Client: This site features a tyrosine near the end of a helix, in the bacterial small ribosomal subunit protein bS16. My binder is a nanobody.

The target sequence: MVKIRLTRVGAKNKPAYRIVAMDSREPRDGKHLEILGFYDPKTDPATIQLKEERILYWLSQGAQPTDTVLSILKRYGVWDKFLAMKKSAKSSA

The starting nanobody: QVQLQESGGGLVQAGGSLRVSCAASGRDSRRYIMAWFRQAPGKEREFLAAMNSRGRPVYGDSVRGRFTISRDYAKNSVDLQLDGLRPEDTAVYYCAAFRDTIIATTSSAYSYWGQGTQVTVSS

Structure prediction before any mutation:
């Protein structure tokens, strides 16, 4: 099972995060399948990069976002886009 | 409620410069992140630059060093200076806004959009 999760990167006092697709059997700091985004909360401006098309691909394959990732996807409009794609695919089937 | 209107697009020769401007209206528009995107025919909207409410900019990788974003709070406008233009810069340039403290580079994050202004770079 593939999860979409945050992994912490950067120095101890300067954390940043990657959003990754990852096999659920891997430890949280283990090997990831694909980097899907990056979040740096400590800079001004703080930035978030989302590889929207790749996130949508993994979601369509049944990948499960963690609660934190789901909140991010909702905040930045990616989850609503996924739901619209899912509804469209169901109607066509 | 935020409304955005772009201006300043046009035809320019390769190597030339243009300045596109985005006028914002709305009482709280000063608190919004303001961004520029572009869309060439048949392509997805591409993030170019954004500025947070404190005037701190972020640039997309493809335009770093060539484009400069600036914000005029008195005029409530956000401008993008386009230097060293090339034919591949030909696109519709869009202004966008959303209310957040974190700059997002994905177009799906942005709540308000202008109508766009055409920039055409001839060879």

Consultant: That is the target's Y76. The nanobody's CDR3 loop lies against it and pairs with the target's backbone at A46 and I48, while CDR2 meets the target's D44 and P45. Numbering is sequential along each chain, without an antibody scheme. Every structure and outcome here is computed, and none comes from an experiment.

Client: Take A to S at position 104, where the binder's alanine rests against the target's Y76. How would you characterise the effect?

Consultant: Neutral: predicted binding is about the same, so the starting design remains the current lead. Serine still touches Y76, and although nearby hydrogen bonds shift, its hydroxyl seems to add nothing useful.

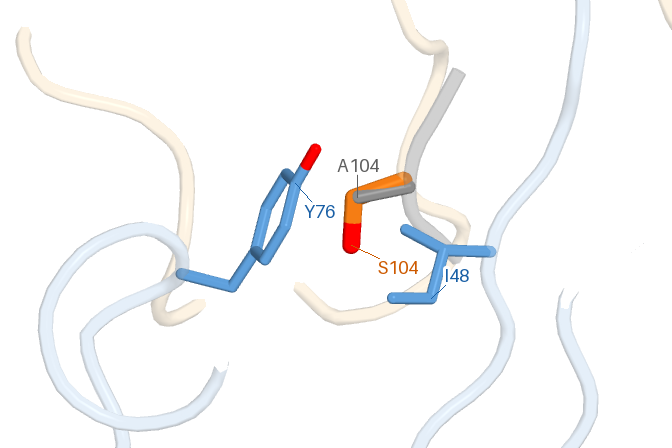
A to S at position 104 beside target I48 and Y76, with the old side chain gray, the new one orange and target residues blue. In every panel, a dashed line is a polar contact in that particular model; the text follows the consensus of the predictions, so the two can differ.

Client: The binder's I102 sits against the target's Y39, A46, T47 and I48. Which way does I to E at position 102 push binding?

Consultant: Downward, in the prediction, and the variant has no reliable pose. A charged carboxylate is probably costly to bury against this largely nonpolar patch.

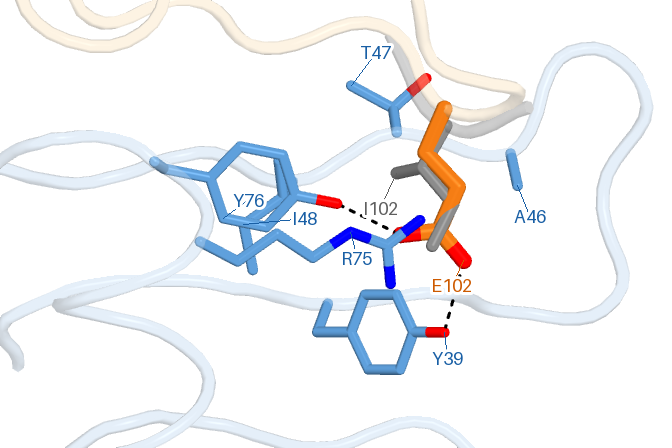
I to E at position 102, among target Y39, A46, T47, I48 and Y76.

Client: Consider R to H at position 56 with I to W at position 103. The arginine forms a salt bridge with the target's D44; the isoleucine touches target P45 and pairs its backbone with A46 and I48. Does this variant match the current lead?

Consultant: It falls far short in predicted binding, with no dependable placement. Losing the salt bridge or fitting in a bulky indole could each be responsible.

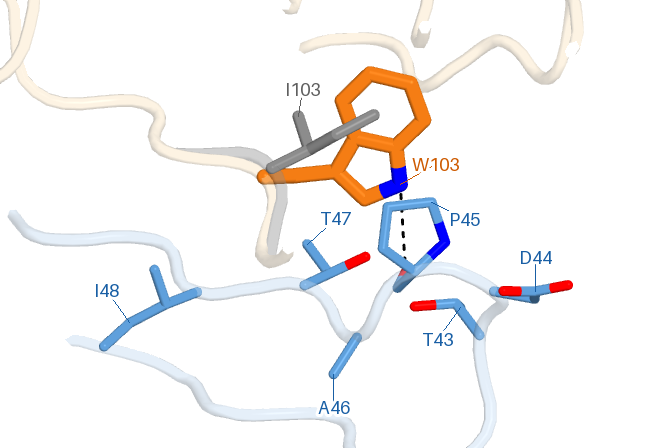
I to W at position 103, along the target stretch from T43 to I48.

Client: The binder's T106 touches the target's L50 and hydrogen-bonds to its E52. How's binding affected by T to R at position 106?

Consultant: Very negatively, as modelled. Arginine might look like a partner for E52, but no trustworthy pose emerges. Its long side chain may simply not fit here.

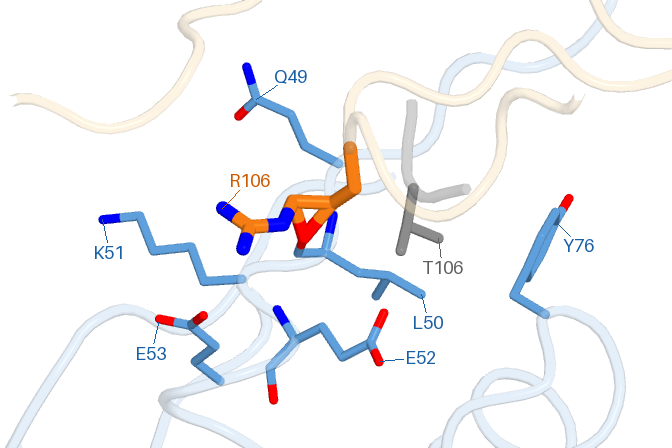
T to R at position 106, near target L50, K51, E52 and E53.

Client: What is the effect of T to I at position 101? That threonine only grazes the target's A46 and R75.

Consultant: Neutral: computed binding hardly moves, and the swap is not kept. Isoleucine just brushes A46, so the extra hydrophobic surface probably has little to rest on.

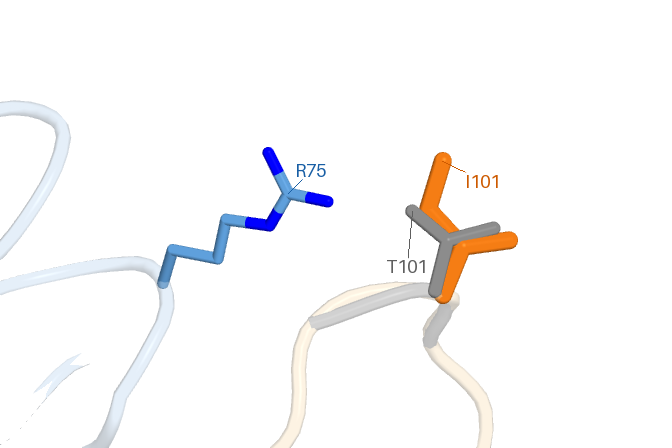
T to I at position 101, with target R75.

Client: Now T to S at position 105 with A to L at position 109. The threonine makes a backbone hydrogen bond to the target's I48; the alanine makes one to the target's Y76 and leans on it. Where does binding go?

Consultant: Steeply downward, by prediction, leaving the pose uncertain. Leucine may crowd Y76, though the pair doesn't separate that from the loss of threonine's methyl group.

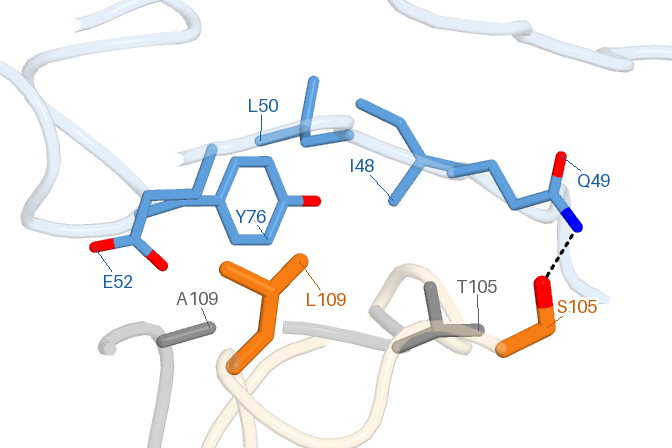
T to S at position 105 and A to L at position 109, with target I48, Q49 and Y76.

Client: What about I to Y at position 103 with S to H at position 108? The isoleucine lies on target P45; the serine hydrogen-bonds to target E52 and the Y76 backbone, and touches G77. Is binding retained?

Consultant: It is predicted to fall far short of the current lead. With no credible pose, I can only suggest that one or both rings are too bulky for these spots.

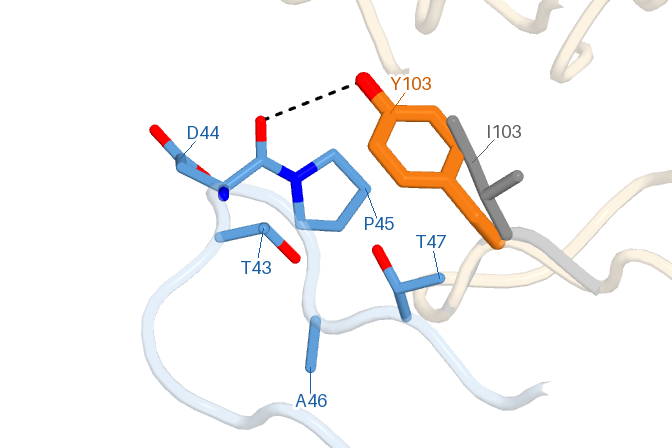
I to Y at position 103, beside target D44, P45, A46 and T47.

Client: The binder's D100 forms a salt bridge with the target's R75. How's binding affected by D to L at position 100, plus S to Y at position 108, replacing that serine bonded to target E52?

Consultant: Very negatively in the prediction, and the contacts are unresolved. Both swaps remove a partner for a charged target residue, so either could explain it.

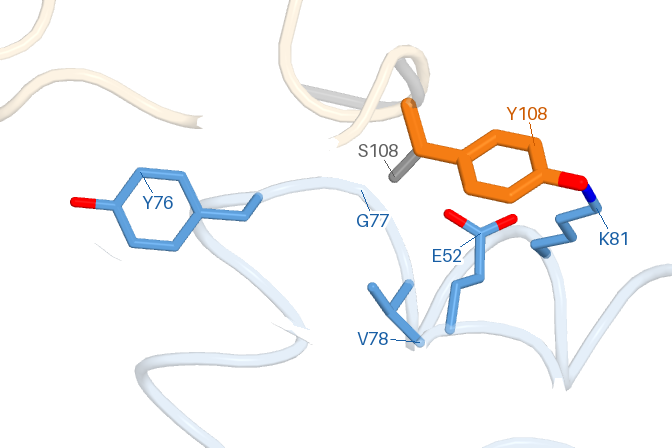
S to Y at position 108, laid onto the earlier design's pose near target E52, Y76, G77 and K81.

Client: Characterise T to S at position 105 with T to Q at position 106. The first threonine bonds to the target's I48 backbone, and the second meets its L50 and E52.

Consultant: Unfavourable: predicted binding suffers. Serine keeps the backbone bond, while glutamine touches L50 and bonds to its backbone instead of to E52. That trade, or the greater flexibility of both replacements, may be the cost.

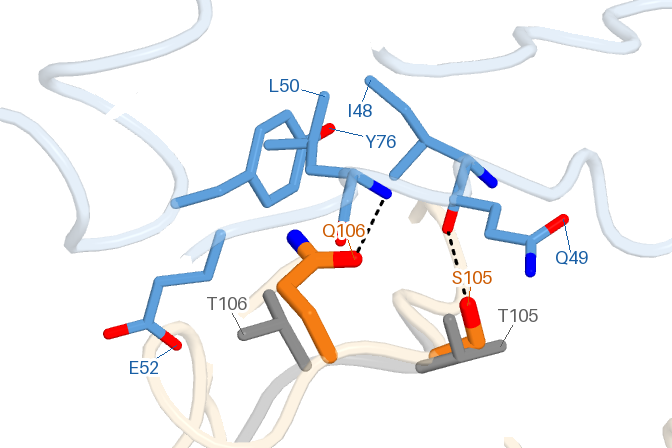
T to S at position 105 and T to Q at position 106, with target I48, L50 and E52.

Client: Which way does binding move with A to M at position 104 and S to I at position 108? Both old residues contact the target's Y76, and the serine also its E52 and G77.

Consultant: Sharply downward, as computed, without a convincing pose. Isoleucine cannot make serine's side-chain hydrogen bonds, and methionine needs more room than alanine. Position 108 looks sensitive, but each swap there comes with another.

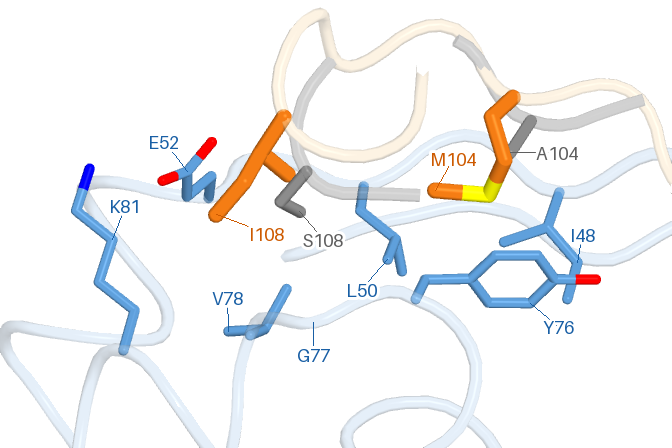
A to M at position 104 and S to I at position 108, with target I48, E52, Y76 and G77.

Client: Take I to V at position 102 with T to H at position 106. The isoleucine touches target Y39 and A46 through I48, the threonine target L50 and E52. Does the variant retain, exceed or fall short of the current lead's binding?

Consultant: It exceeds it in the prediction and becomes the current lead, carrying both swaps forward. Valine trades target Y39 for Y76. Histidine stays on L50 and hydrogen-bonds to the Y76 backbone in place of E52. The binder's D100 now also rests against Y76, while its A104 and S108 lose contacts in that area. A better fit around the tyrosine is plausible, but neither swap can take the credit alone.

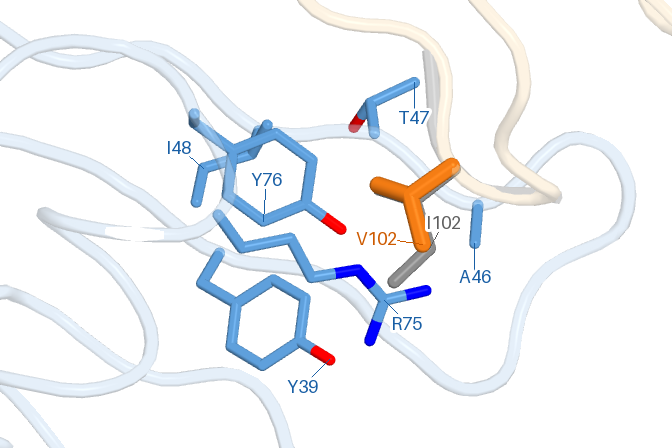
I to V at position 102, among target Y39, A46, T47, I48 and Y76.

Client: The binder's R56 lies against target D44 and P45, with a salt bridge to D44. How's binding affected by R to K at position 56?

Consultant: It isn't, really, as modelled, so arginine stays. Lysine touches both residues but loses the salt bridge. Perhaps the binder's N52 and R54 already satisfy D44 well enough.

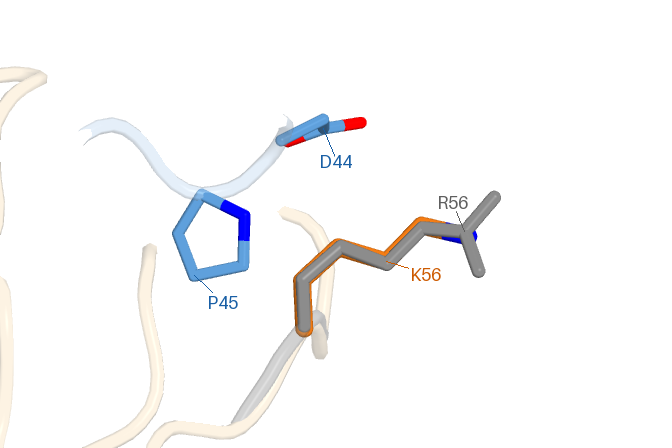
R to K at position 56, with target D44 and P45.

Client: What is the effect of F to Y at position 98, where the phenylalanine meets the target's Y76?

Consultant: Neutral: expected binding is essentially unaltered, and phenylalanine stays. The new ring still meets Y76, which is probably what matters. The binder's H106 and S107 pick up contacts with target E52, to no evident benefit.

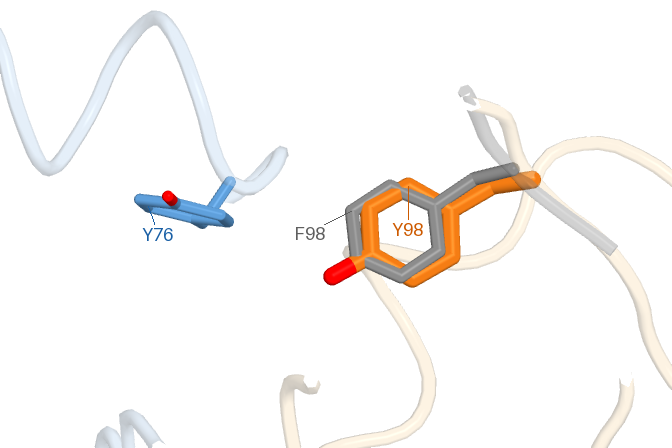
F to Y at position 98, beside target Y76.

Client: In which direction does I to M at position 103 push binding? That isoleucine covers target P45 and pairs with the A46 and I48 backbone.

Consultant: Downward, by prediction. Methionine keeps those interactions and even reaches target T47, so the contacts don't explain the drop. Possibly the branched isoleucine holds an extended backbone better.

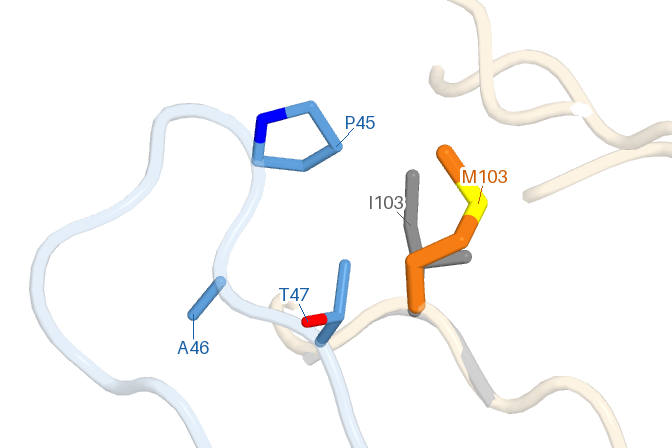
I to M at position 103, with target P45, A46 and T47.

Client: In CDR2, V58 touches the target's P45 and T47. How does V to L at position 58 compare with the current lead?

Consultant: It exceeds it in predicted binding, so leucine joins the current lead. It rests on T47 and no longer on P45. The longer side chain may sit more snugly there, though the contacts alone don't show why.

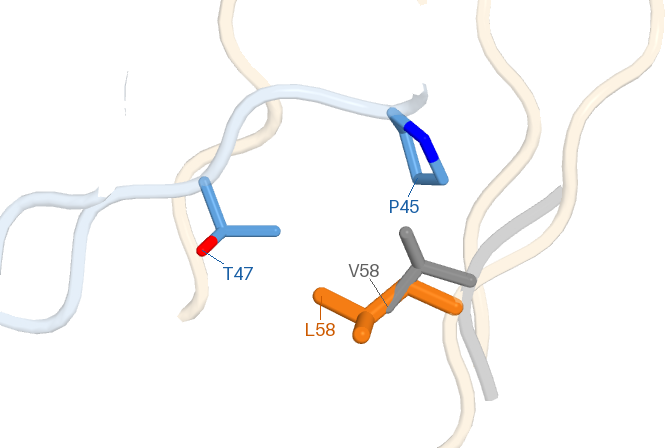
V to L at position 58, with target P45 and T47.

Client: The binder's D100 now touches and hydrogen-bonds to target Y76, besides its salt bridge to R75. How's binding affected by D to Y at position 100?

Consultant: Very negatively, as computed, with no reliable placement. This swap stands alone, so it suggests that the position needs aspartate's charge, its compact size, or both.

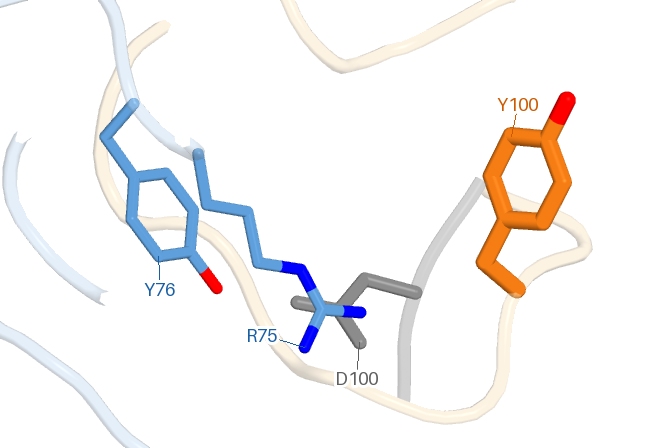
D to Y at position 100, with target R75 and Y76.

Client: Characterise L to G at position 58, where the leucine rests on the target's T47.

Consultant: Unfavourable: predicted binding suffers. Glycine only skims target P45. With leucine ahead of both valine and glycine, some nonpolar bulk appears useful here.

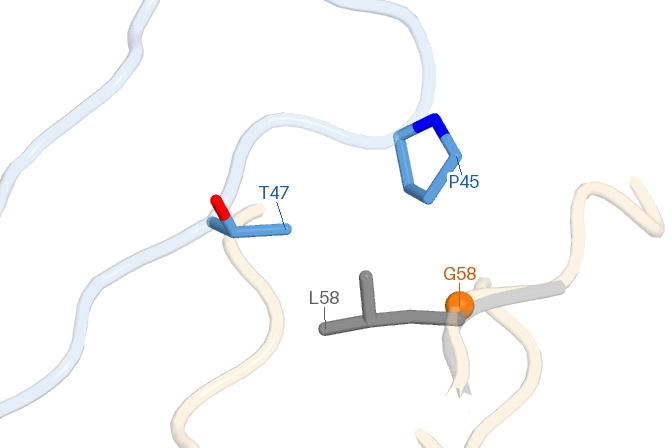
L to G at position 58, with target P45 and T47.

Client: Consider T to W at position 105 with H to L at position 106. The threonine bonds to the target's I48 backbone and touches Q49; the histidine touches target L50 and bonds to the Y76 backbone. Which way does binding go?

Consultant: Far downward in the prediction, and the pose is unsettled. Tryptophan may disrupt the backbone pairing, and leucine cannot supply histidine's side-chain hydrogen bond. Either or both could matter.

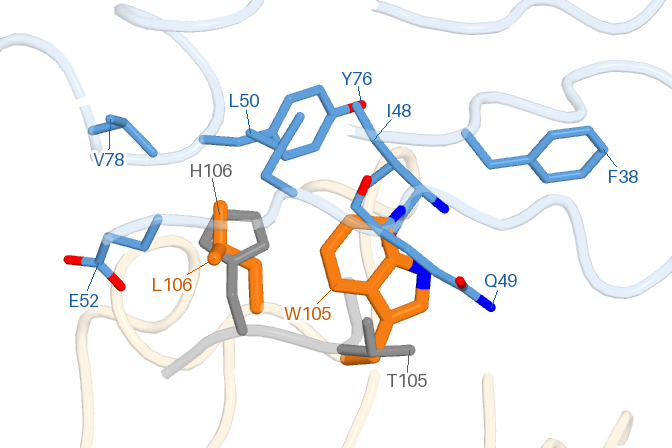
T to W at position 105 and H to L at position 106, laid onto the earlier design's pose near target I48, Q49, L50 and Y76.

Client: Which design comes out best overall?

Consultant: The one with V to L at position 58, I to V at position 102 and T to H at position 106. Its predicted binding is far better than the starting design's, with moderate confidence in the modelled interface.

Its sequence: QVQLQESGGGLVQAGGSLRVSCAASGRDSRRYIMAWFRQAPGKEREFLAAMNSRGRPLYGDSVRGRFTISRDYAKNSVDLQLDGLRPEDTAVYYCAAFRDTVIATHSSAYSYWGQGTQVTVSS

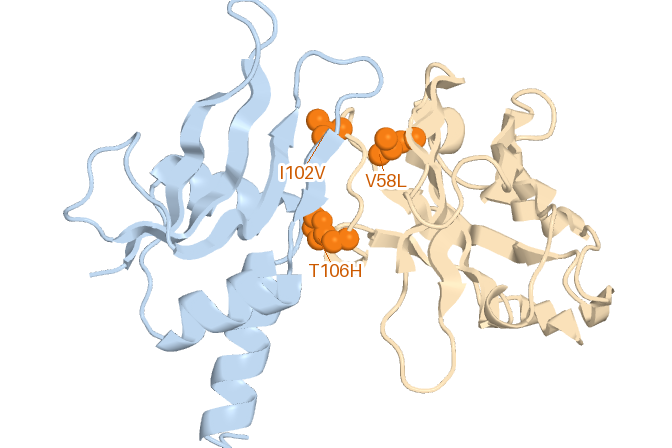
The whole final complex, with the target pale blue, the binder pale orange and side chains that differ from the start as orange spheres.

Client: So what does this target want from a binder?

Consultant: The predictions favour a CDR3 that pairs with the target's backbone at A46 and I48 through the branched residues I103 and T105. Around the target's Y76, they favour an aromatic ring at binder position 98, a compact hydrophobic residue at 102 together with histidine at 106, and aspartate at 100, which also pairs with target R75. Small residues at binder positions 104, 108 and 109 look safest, with S108 bonding to target E52, although the evidence against larger ones comes from paired swaps. In CDR2, they favour leucine at 58 against target T47, while N52, R54 and a positive residue at 56 surround target D44.

They argue against glutamate at binder position 102, arginine at 106, tyrosine at 100, methionine at 103 and glycine at 58. Large rings at 103, 105 or 108 also look risky, since every variant carrying one, always alongside another swap, is predicted to bind far worse.